# Editing an antibody Fv against a YcfA family protein

The target is a bacterial YcfA family protein: MNWPSVKARQVLAALFRLGWVEIRQCGSHKTLARTGWPNYIWAFSDGDELGRKMLSRIAKHTGLTPEDL

The starting Fv, numbered sequentially along each chain: VH: EVQLVQSGAEVKKPGASVKVSCKASGYTFDNNLIHWVRQAPGQGLEWIGGIVTDVGIAKYRQKFQGRVTMTADTSTSTVYMELSSLRSEDTAVYYCARYPNGGGSYYNDGLMEVWGQGTLVTVSS VL: DVQVTQSPSSLSASVGDRVTITCRSSQSLLYKDGINSLSWYLHKPGKAPQLLIYEASNRESGVPDRFSGSGSGTDFTLTISSLQPEDFATYYCMQSKEDPNTFGQGTKVEIK

Here is the predicted structure of the unmutated complex.
């Protein structure tokens, strides 16, 4: 996978475009939900820079692809 | 059955460090919020911090910032809390607790639903 | 930090009594979806804490129906409608809307 380096807010926006919704914010963590997927806990701050390894971990649980960014 | 099993009691000198483990079983250990909470003798519950295990992001209560490190090892389904520069007031029972991850139900999100059995850390001269 | 303050700090009661514990937050705990980020825990010496009530008013699975939670915004109440011998414990509220998560000071419920 050819992952760019991107800000966490951009990744979160991409997850929303994929059909993820924020169902809860609890302190610094968000719970994201999508029909047919287990909930996903989002712990990143908007300004965090996410690289290849981190994006691959997110993709494993969310269905994110490099093309979505 | 989801379980959290913690490492055994520790006795430490002031200035030392302690590393408490919390091993999870009975669920997929990847995107989990694990909290750490302590109770000193005669005191209430105190939140120390939490870690989201898959991505390894931890947040700490400010009073512990700089002395606490939380880490996760997904290959062993284990989280760790290390507290350094120990003082006598750090004597407490330390608990890990799971932040629930329930599909389609957001009422599981802000909770400490499953708790480890606790680890007594005693700091004495 | 968001402060949560419990009242009373302790109480003595008999089996069968109705017990009421309050929790007041320094900020509203109401999330934008209308859900309050307030939970209640029971803690006995030598045991791990136990979740009783989440989102102010929802009873956790396996918790007896004599436990109920109410309130919204800044003011919350845990009620035990008919106290049982196993209910003598310390009770904590916790807010989880803002970092850091914070517990109330605890309310010790003792046998009279």
């Amino acid at each position: 996978m050819n992952w760019p380096s991107v800000k966490a807010r951009q990744v979160l926006a991409a997850l929303f475009r994929l059909g993820w919704v924020e169902i809860r914010q609890c302190g610094s963590h968000k719970t994201l939900a999508r029909t047919g997927w287990p909930n996903y806990i989002w712990a990143f701050s908007d300004g965090d820079e996410l690289g290849r390894k981190m994006l691959s971990r997110i993709a494993k649980h969310t269905g994110l692809t490099p093309e979505d960014l | 059955e989801v379980q959290l099993v913690q490492s055994g009691a520790e006795v430490k000198k002031p200035g030392a460090s302690v590393k408490v483990s919390c091993k999870a079983s009975g669920y997929t250990f990847d995107n989990n919020l694990i909290h750490w909470v302590r109770q000193a003798p005669g005191q209430g519950l105190e939140w120390i911090g939490g870690i989201v295990t898959d991505v390894g992001i931890a947040k700490y209560r400010q009073k512990f910032q700089g002395r606490v490190t939380m880490t996760a090892d997904t290959s062993t389904s284990t989280v760790y809390m290390e507290l350094s520069s120990l003082r006598s007031e750090d004597t407490a029972v330390y608990y890990c607790a799971r932040y629930p991850n329930g599909g389609g139900s957001y009422y599981n999100d802000g909770l400490m639903e499953v708790w480890g059995q606790g680890t007594l850390v005693t700091v004495s001269s | 930090d968001v402060q949560v303050t419990q009242s009373p700090s302790s109480l003595s009661a008999s089996v069968g009594d109705r017990v009421t514990i309050t929790c007041r937050s320094s900020q509203s705990l109401l999330y934008k979806d209308g859900i309050n980020s307030l939970s209640w825990y029971l803690h006995k010496p030598g045991k791990a804490p136990q979740l009783l009530i989440y989102e102010a008013s929802n009873r956790e699975s396996g918790v007896p129906d004599r436990f109920s939670g109410s309130g919204s915004g800044t003011d919350f109440t845990l009620t035990i409608s008919s106290l049982q011998p196993e209910d003598f414990a310390t009770y904590y509220c916790m807010q989880s809307k803002e970092d850091p998560n914070t517990f109330g000071q605890g309310t010790k419920v003792e046998i009279k």

The structures and binding effects here are computed, not measured, and may be mistaken.

## 1. Heavy N101D

Heavy Asn101, in CDR-H3, only grazes target Asn39. With aspartate there, the variant ranks worse. Asp101 finds no stable partner, and light Tyr31 loses its hydrogen bond to target Glu22. An unpaired charge near the interface may be the cost.

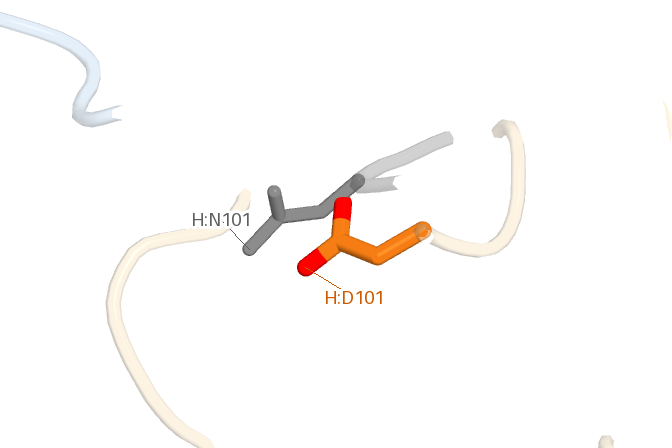
Heavy N101D, with the old binder overlaid on the new pose: old side chains are gray, new ones orange and target residues blue, though none is near enough to appear here. Throughout, dashed lines are the polar contacts of just the one model drawn; some don't hold up in repeat predictions, and the text doesn't count them.

## 2. Light S37F

Light Ser37, in CDR-L1, hydrogen-bonds to target Arg24. Phenylalanine makes predicted binding weaker. The ring lies against target Arg24 and Cys26, but the serine's bond is gone, as is the one from light Tyr31 to target Glu22. The packing apparently does not repay those polar losses.

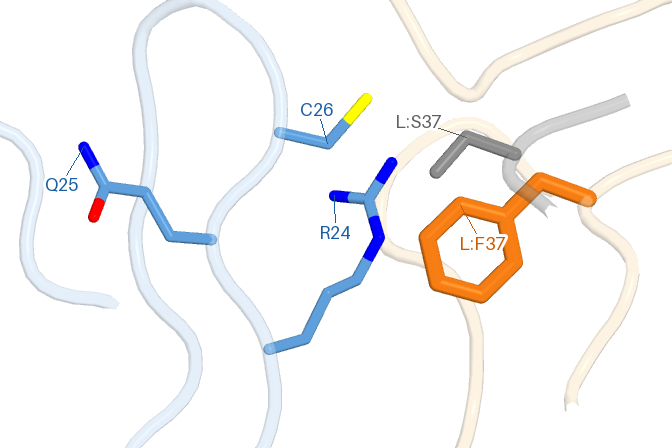
Light S37F beside target Arg24, Gln25 and Cys26.

## 3. Heavy N31W/L33T/G102N and light E98Y

In CDR-H1, heavy Asn31 rests on target Tyr40 and Ile41 and bonds to the latter's backbone, while heavy Leu33 meets target His29. Heavy Gly102 and light Glu98 merely brush target Asn39 and Gly27, respectively. This combination ranks far worse, and no reliable pose emerges. Disrupting two established CDR-H1 contacts is a plausible cause, but the edits cannot be separated.

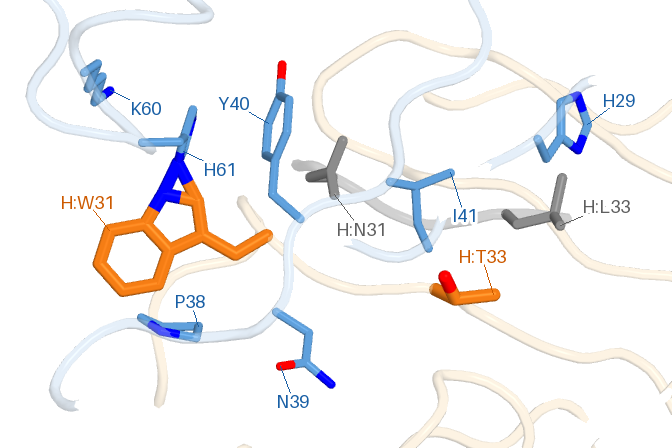
Heavy N31W/L33T with nearby target residues, including His29, Tyr40 and Ile41.

## 4. Heavy G110Y

Heavy Gly110, in CDR-H3, makes marginal contact with target Cys26. The tyrosine variant ranks better and replaces the starting Fv as the parent. Tyr110 has no persistent target contact in this model, so the contacts do not explain the gain. Replacing a flexible glycine might steady the loop.

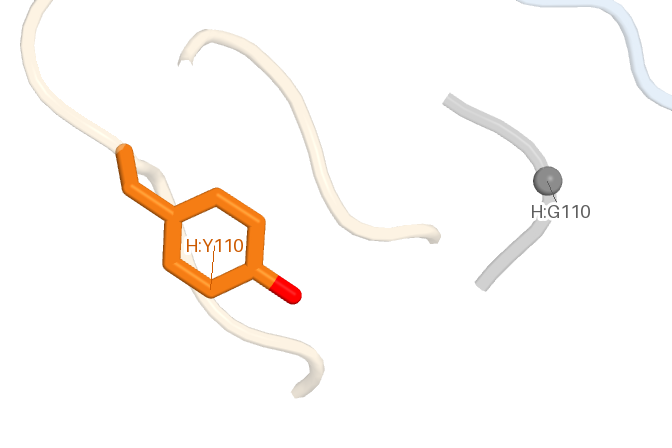
Heavy G110Y, with the old binder overlaid on the new pose and no target residue in range.

## 5. Heavy D54Y

Heavy Asp54, in CDR-H2, hydrogen-bonds to His61 on a target helix. Predicted binding is far weaker with tyrosine. The ring lies against target Arg57 and His61 without that bond, and target Arg24 trades its salt bridge with light Glu55 for a hydrogen bond to light Ser37. This basic helix face probably prefers a small acid to a bulky aromatic.

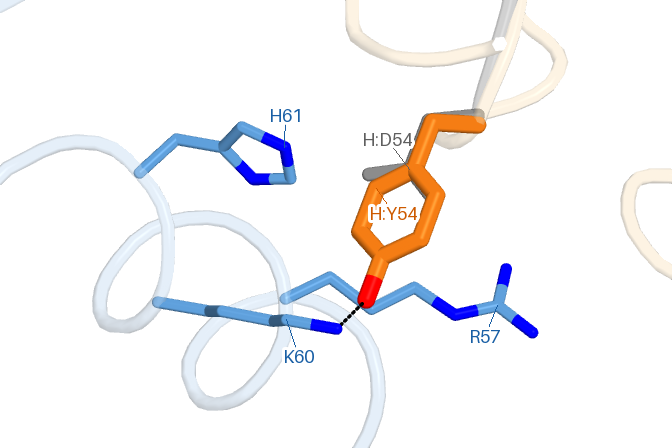
Heavy D54Y beside target Arg57, Lys60 and His61.

## 6. Heavy I57V/P100Y/N101Y/N108L

Heavy Ile57, in CDR-H2, sits against target Ala43 and Phe44. In CDR-H3, heavy Pro100 and Asn101 skim the target, while heavy Asn108 hydrogen-bonds to target Asn39. Together the edits rank worse. Val57 keeps both partners, but the pose shifts and none of the new CDR-H3 residues holds a contact. The light chain also loses its bond to target Glu22 and its salt bridge to Arg24. The remodelled loop may seat less well.

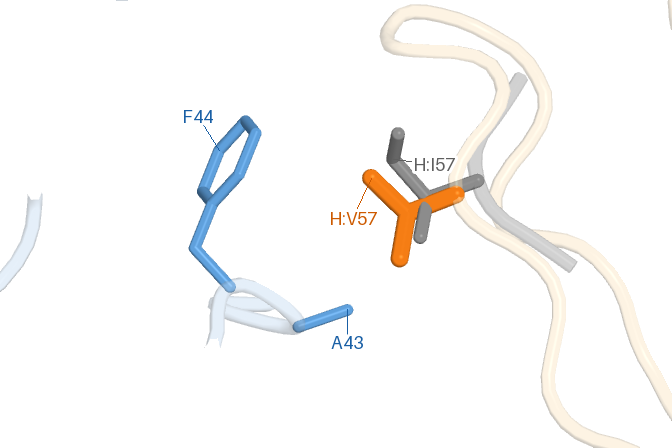
Heavy I57V with target Ala43 and Phe44.

## 7. Heavy N101I

In the parent, heavy Asn101 lies at the fringe of target Arg24, Thr31, Asn39 and Ile41. Isoleucine leaves the ranking essentially unchanged, so the parent stays. Ile101 leans on target Asn39. Its tolerance suggests that aspartate's problem was the charge rather than the missing amide.

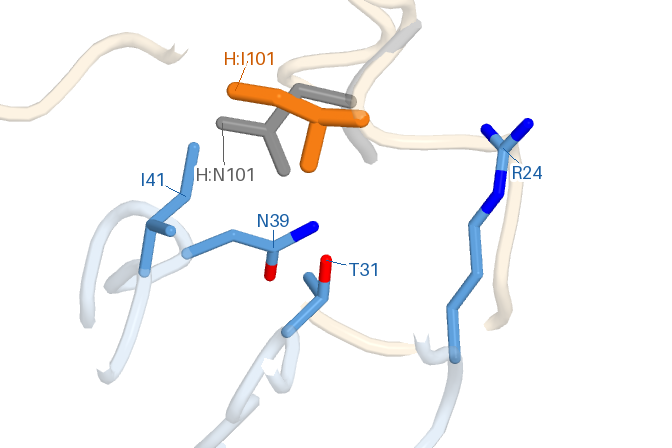
Heavy N101I among target Arg24, Thr31, Asn39 and Ile41.

## 8. Heavy V52L

Heavy Val52, in CDR-H2, nestles among target His29, Ile41 and Ala43. Leucine ranks far worse. The complex cannot be modelled with confidence, leaving no new contacts to read. The site is probably too snug for a longer, differently branched side chain.

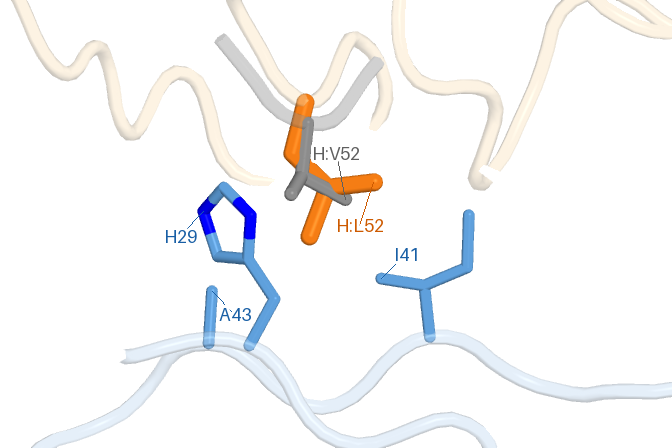
Heavy V52L with target His29, Ile41 and Ala43.

## 9. Heavy D54E

This edit lengthens heavy Asp54, the partner of target His61, while keeping its charge. Predicted binding is weaker. Yet Glu54 retains the His61 bond and adds a salt bridge to target Lys60 and a backbone hydrogen bond to target Arg57. As with tyrosine, target Arg24 switches from light Glu55 to light Ser37, so extra length here may disturb the fit elsewhere. Keeping the charge could explain the smaller penalty.

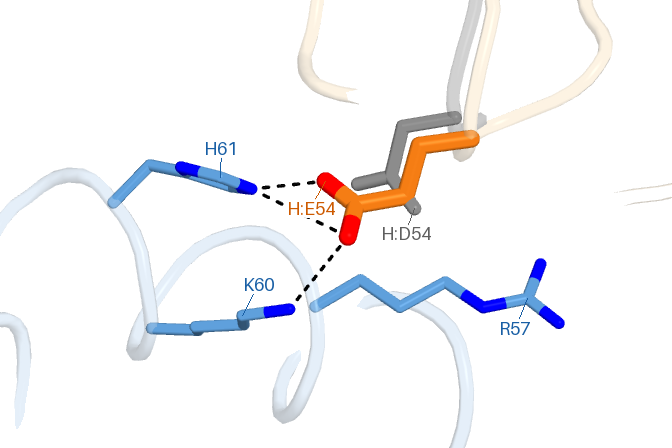
Heavy D54E beside target Arg57, Lys60 and His61.

## 10. Light K97L

Light Lys97, in CDR-L3, only brushes target Gln25 and Gly27 in the parent. Leucine gives stronger predicted binding and is carried forward. Its backbone hydrogen-bonds to target Gln25. Nearby, light Tyr31 bonds to target Lys30 and light Lys32 meets target Glu22, although light Glu55 loses its salt bridge. The gain seems to come from how the light-chain loops settle, more than from leucine packing.

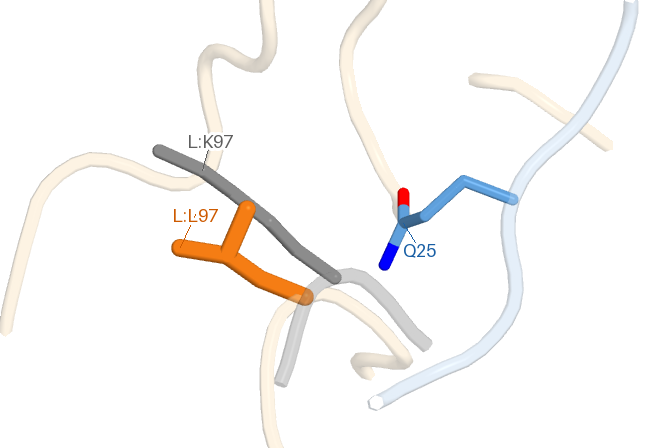
Light K97L next to target Gln25.

## 11. Heavy D54Y/N101S/Y106F and light D99Y

Heavy Asp54 now makes polar contacts with target Arg57, Lys60 and His61. Heavy Asn101 touches target Ile41, and heavy Tyr106 covers target Val21, Ile23, Ala33 and Arg34. Light Asp99 rests on target Gly27 and bonds to Ser28. The variant ranks far worse.

In a shifted pose, heavy Tyr54 meets the helix without polar bonds, Ser101 disengages and Phe106 leaves the tyrosine's patch. Light Tyr99 reaches target Cys26 and bonds to His29, which parts from heavy Leu33. D54Y was very costly alone and likely contributes here.

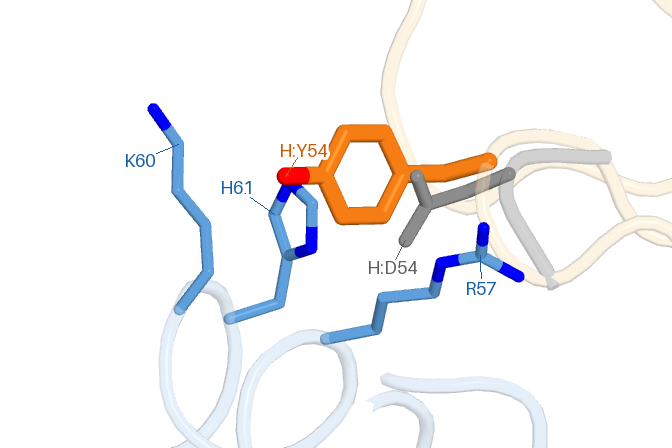
Heavy D54Y with target Arg57, Lys60 and His61.

## 12. Heavy I57V/G103Y/L111G and light N101L

Heavy Ile57 contacts target Ala43 and Phe44, heavy Gly103 skims target Ile23, Arg24 and Asn39, and heavy Leu111 has no lasting contact. Light Asn101, in CDR-L3, grazes target Cys26 and Gly27. This set ranks better, and all four edits pass into the parent.

Heavy Tyr103 spreads over target Trp37, Pro38 and Asn39, and light Leu101 meets target Cys26. Heavy Val57 keeps the same partners, Gly111 stays off the target, and Tyr110 takes over from Tyr99 against target Arg24. Added packing on two target loops is a reasonable explanation, though no edit is tested alone.

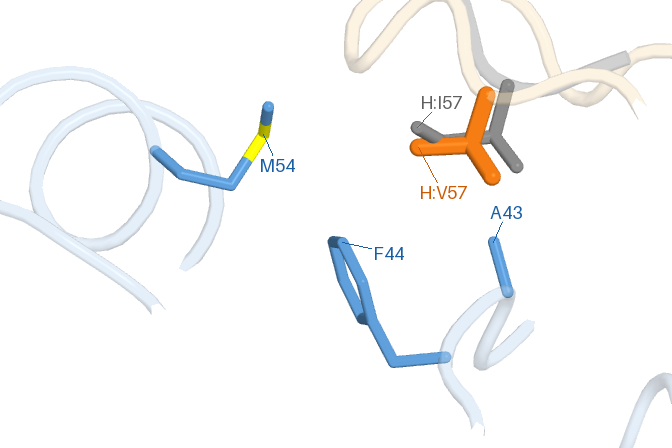
Heavy I57V with target Ala43, Phe44 and Met54.

## 13. Light L101I

Light Leu101 sits against target Cys26. Its isomer, isoleucine, ranks worse. Ile101 hardly reaches target Cys26 and Gly27, probably because its bulk lies nearer the backbone. That suggests the leucine's contact is useful.

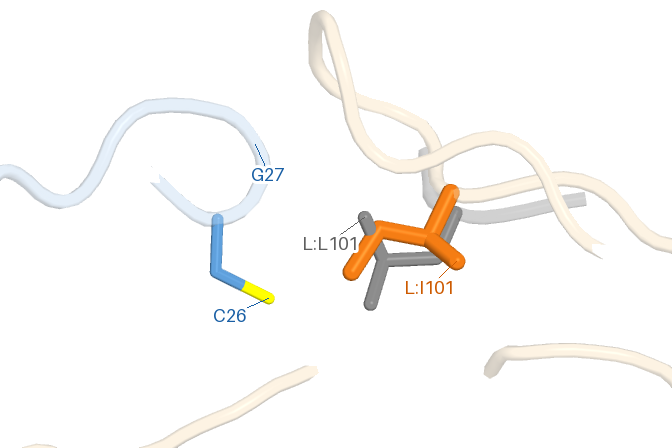
Light L101I beside target Cys26 and Gly27.

## 14. Heavy P100V

Heavy Pro100 has just a glancing contact with target Ile41. With valine, predicted binding is weaker. Val100 holds no contact, and the backbone bond to target Asn39 moves from heavy Asn101 to heavy Gly104, which also bonds to target Trp37. Proline's rigid ring may help set the shape of CDR-H3.

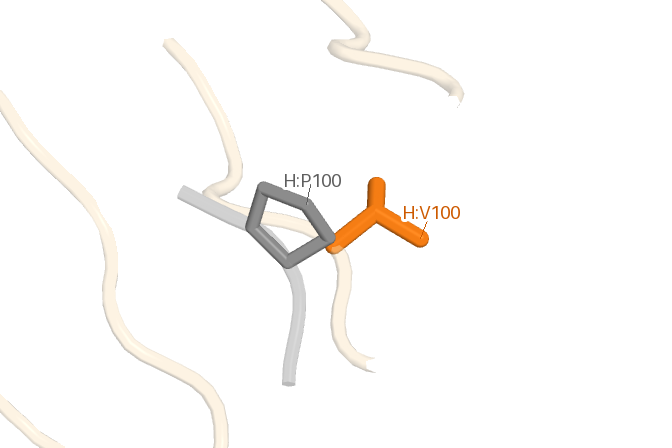
Heavy P100V, with no target residue near enough to draw.

## 15. Heavy Y99T

Heavy Tyr99, at the base of CDR-H3, presses on target Cys26. The threonine variant ranks far worse. Thr99 loses that contact, and light Ser96 also comes away from Cys26. New hydrogen bonds from the loop to target Gly36 and Asn39 do not compensate. The large ring likely supports the packing around the cysteine.

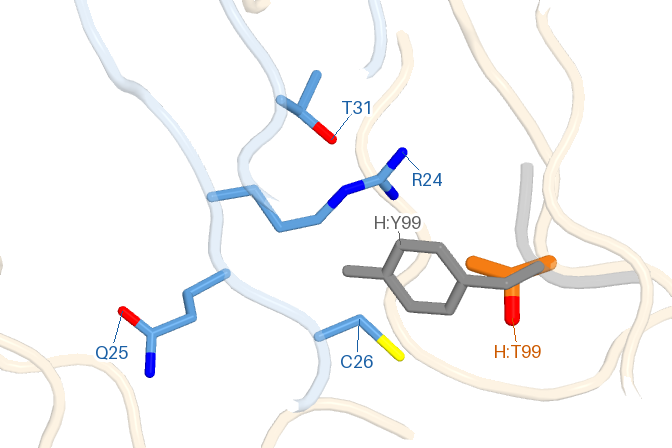
Heavy Y99T with target Arg24, Gln25, Cys26 and Thr31.

## 16. Heavy L33S/D54N/Y110W and light K32H

Heavy Leu33 touches target Cys26 and His29, heavy Asp54 bonds to target His61, and heavy Tyr110 lies against target Arg24. Light Lys32 bonds to the backbone of target Glu22. Changing them together makes predicted binding far weaker. No trustworthy pose results, and with several working contacts altered at once, no single edit can be blamed.

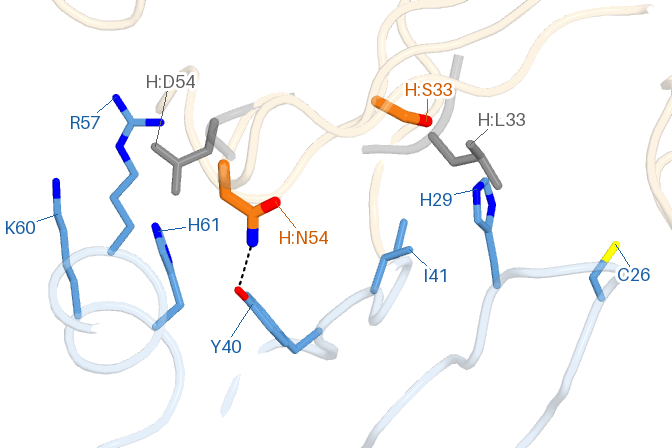
Heavy L33S/D54N with nearby target residues, including Cys26, His29 and His61.

## The final design and what the target favors

Variant 12 is the best overall and ranks far better than the start, with a confidently modelled interface. It carries heavy I57V/G103Y/G110Y/L111G and light K97L/N101L.

Its sequence: VH: EVQLVQSGAEVKKPGASVKVSCKASGYTFDNNLIHWVRQAPGQGLEWIGGIVTDVGVAKYRQKFQGRVTMTADTSTSTVYMELSSLRSEDTAVYYCARYPNGYGSYYNDYGMEVWGQGTLVTVSS VL: DVQVTQSPSSLSASVGDRVTITCRSSQSLLYKDGINSLSWYLHKPGKAPQLLIYEASNRESGVPDRFSGSGSGTDFTLTISSLQPEDFATYYCMQSLEDPLTFGQGTKVEIK

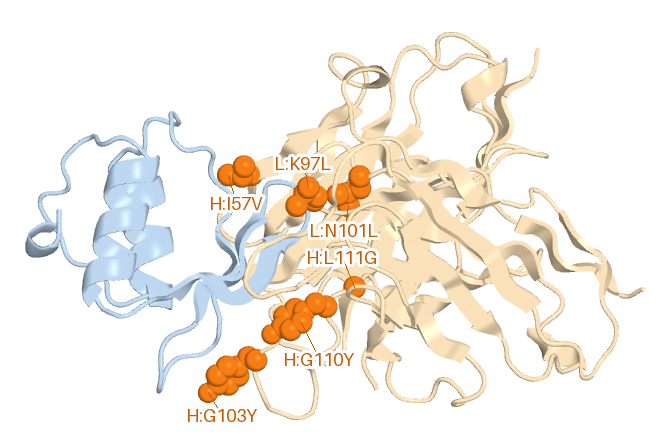
The final complex, with the target pale blue, the binder pale orange and side chains that differ from the start as orange spheres.

The predictions favor close packing around target Cys26, from an aromatic at heavy 99 and leucines at heavy 33 and light 101. They favor compact hydrophobic residues across target Ile41, Ala43 and Phe44, especially valine at heavy 52, and a short acid at heavy 54 facing target His61. In CDR-H3, they prefer proline at heavy 100 and tyrosine at 110. Heavy Tyr103 covers the target's Trp37 loop, though its benefit is not isolated.

Polar contacts complete the modelled interface: heavy Asn31 to the target's Ile41 backbone, and light Tyr31, Glu55 and Asp99 to target Glu22, Arg24 and Ser28, respectively.

The predictions argue against trading hydrogen bonds for aromatic bulk at heavy 54 or light 37, placing an acid at heavy 101, or replacing several established contacts together. Even conservative swaps rank worse at closely fitted sites, while every improved variant adds bulk or hydrophobicity where the parent only grazes the target.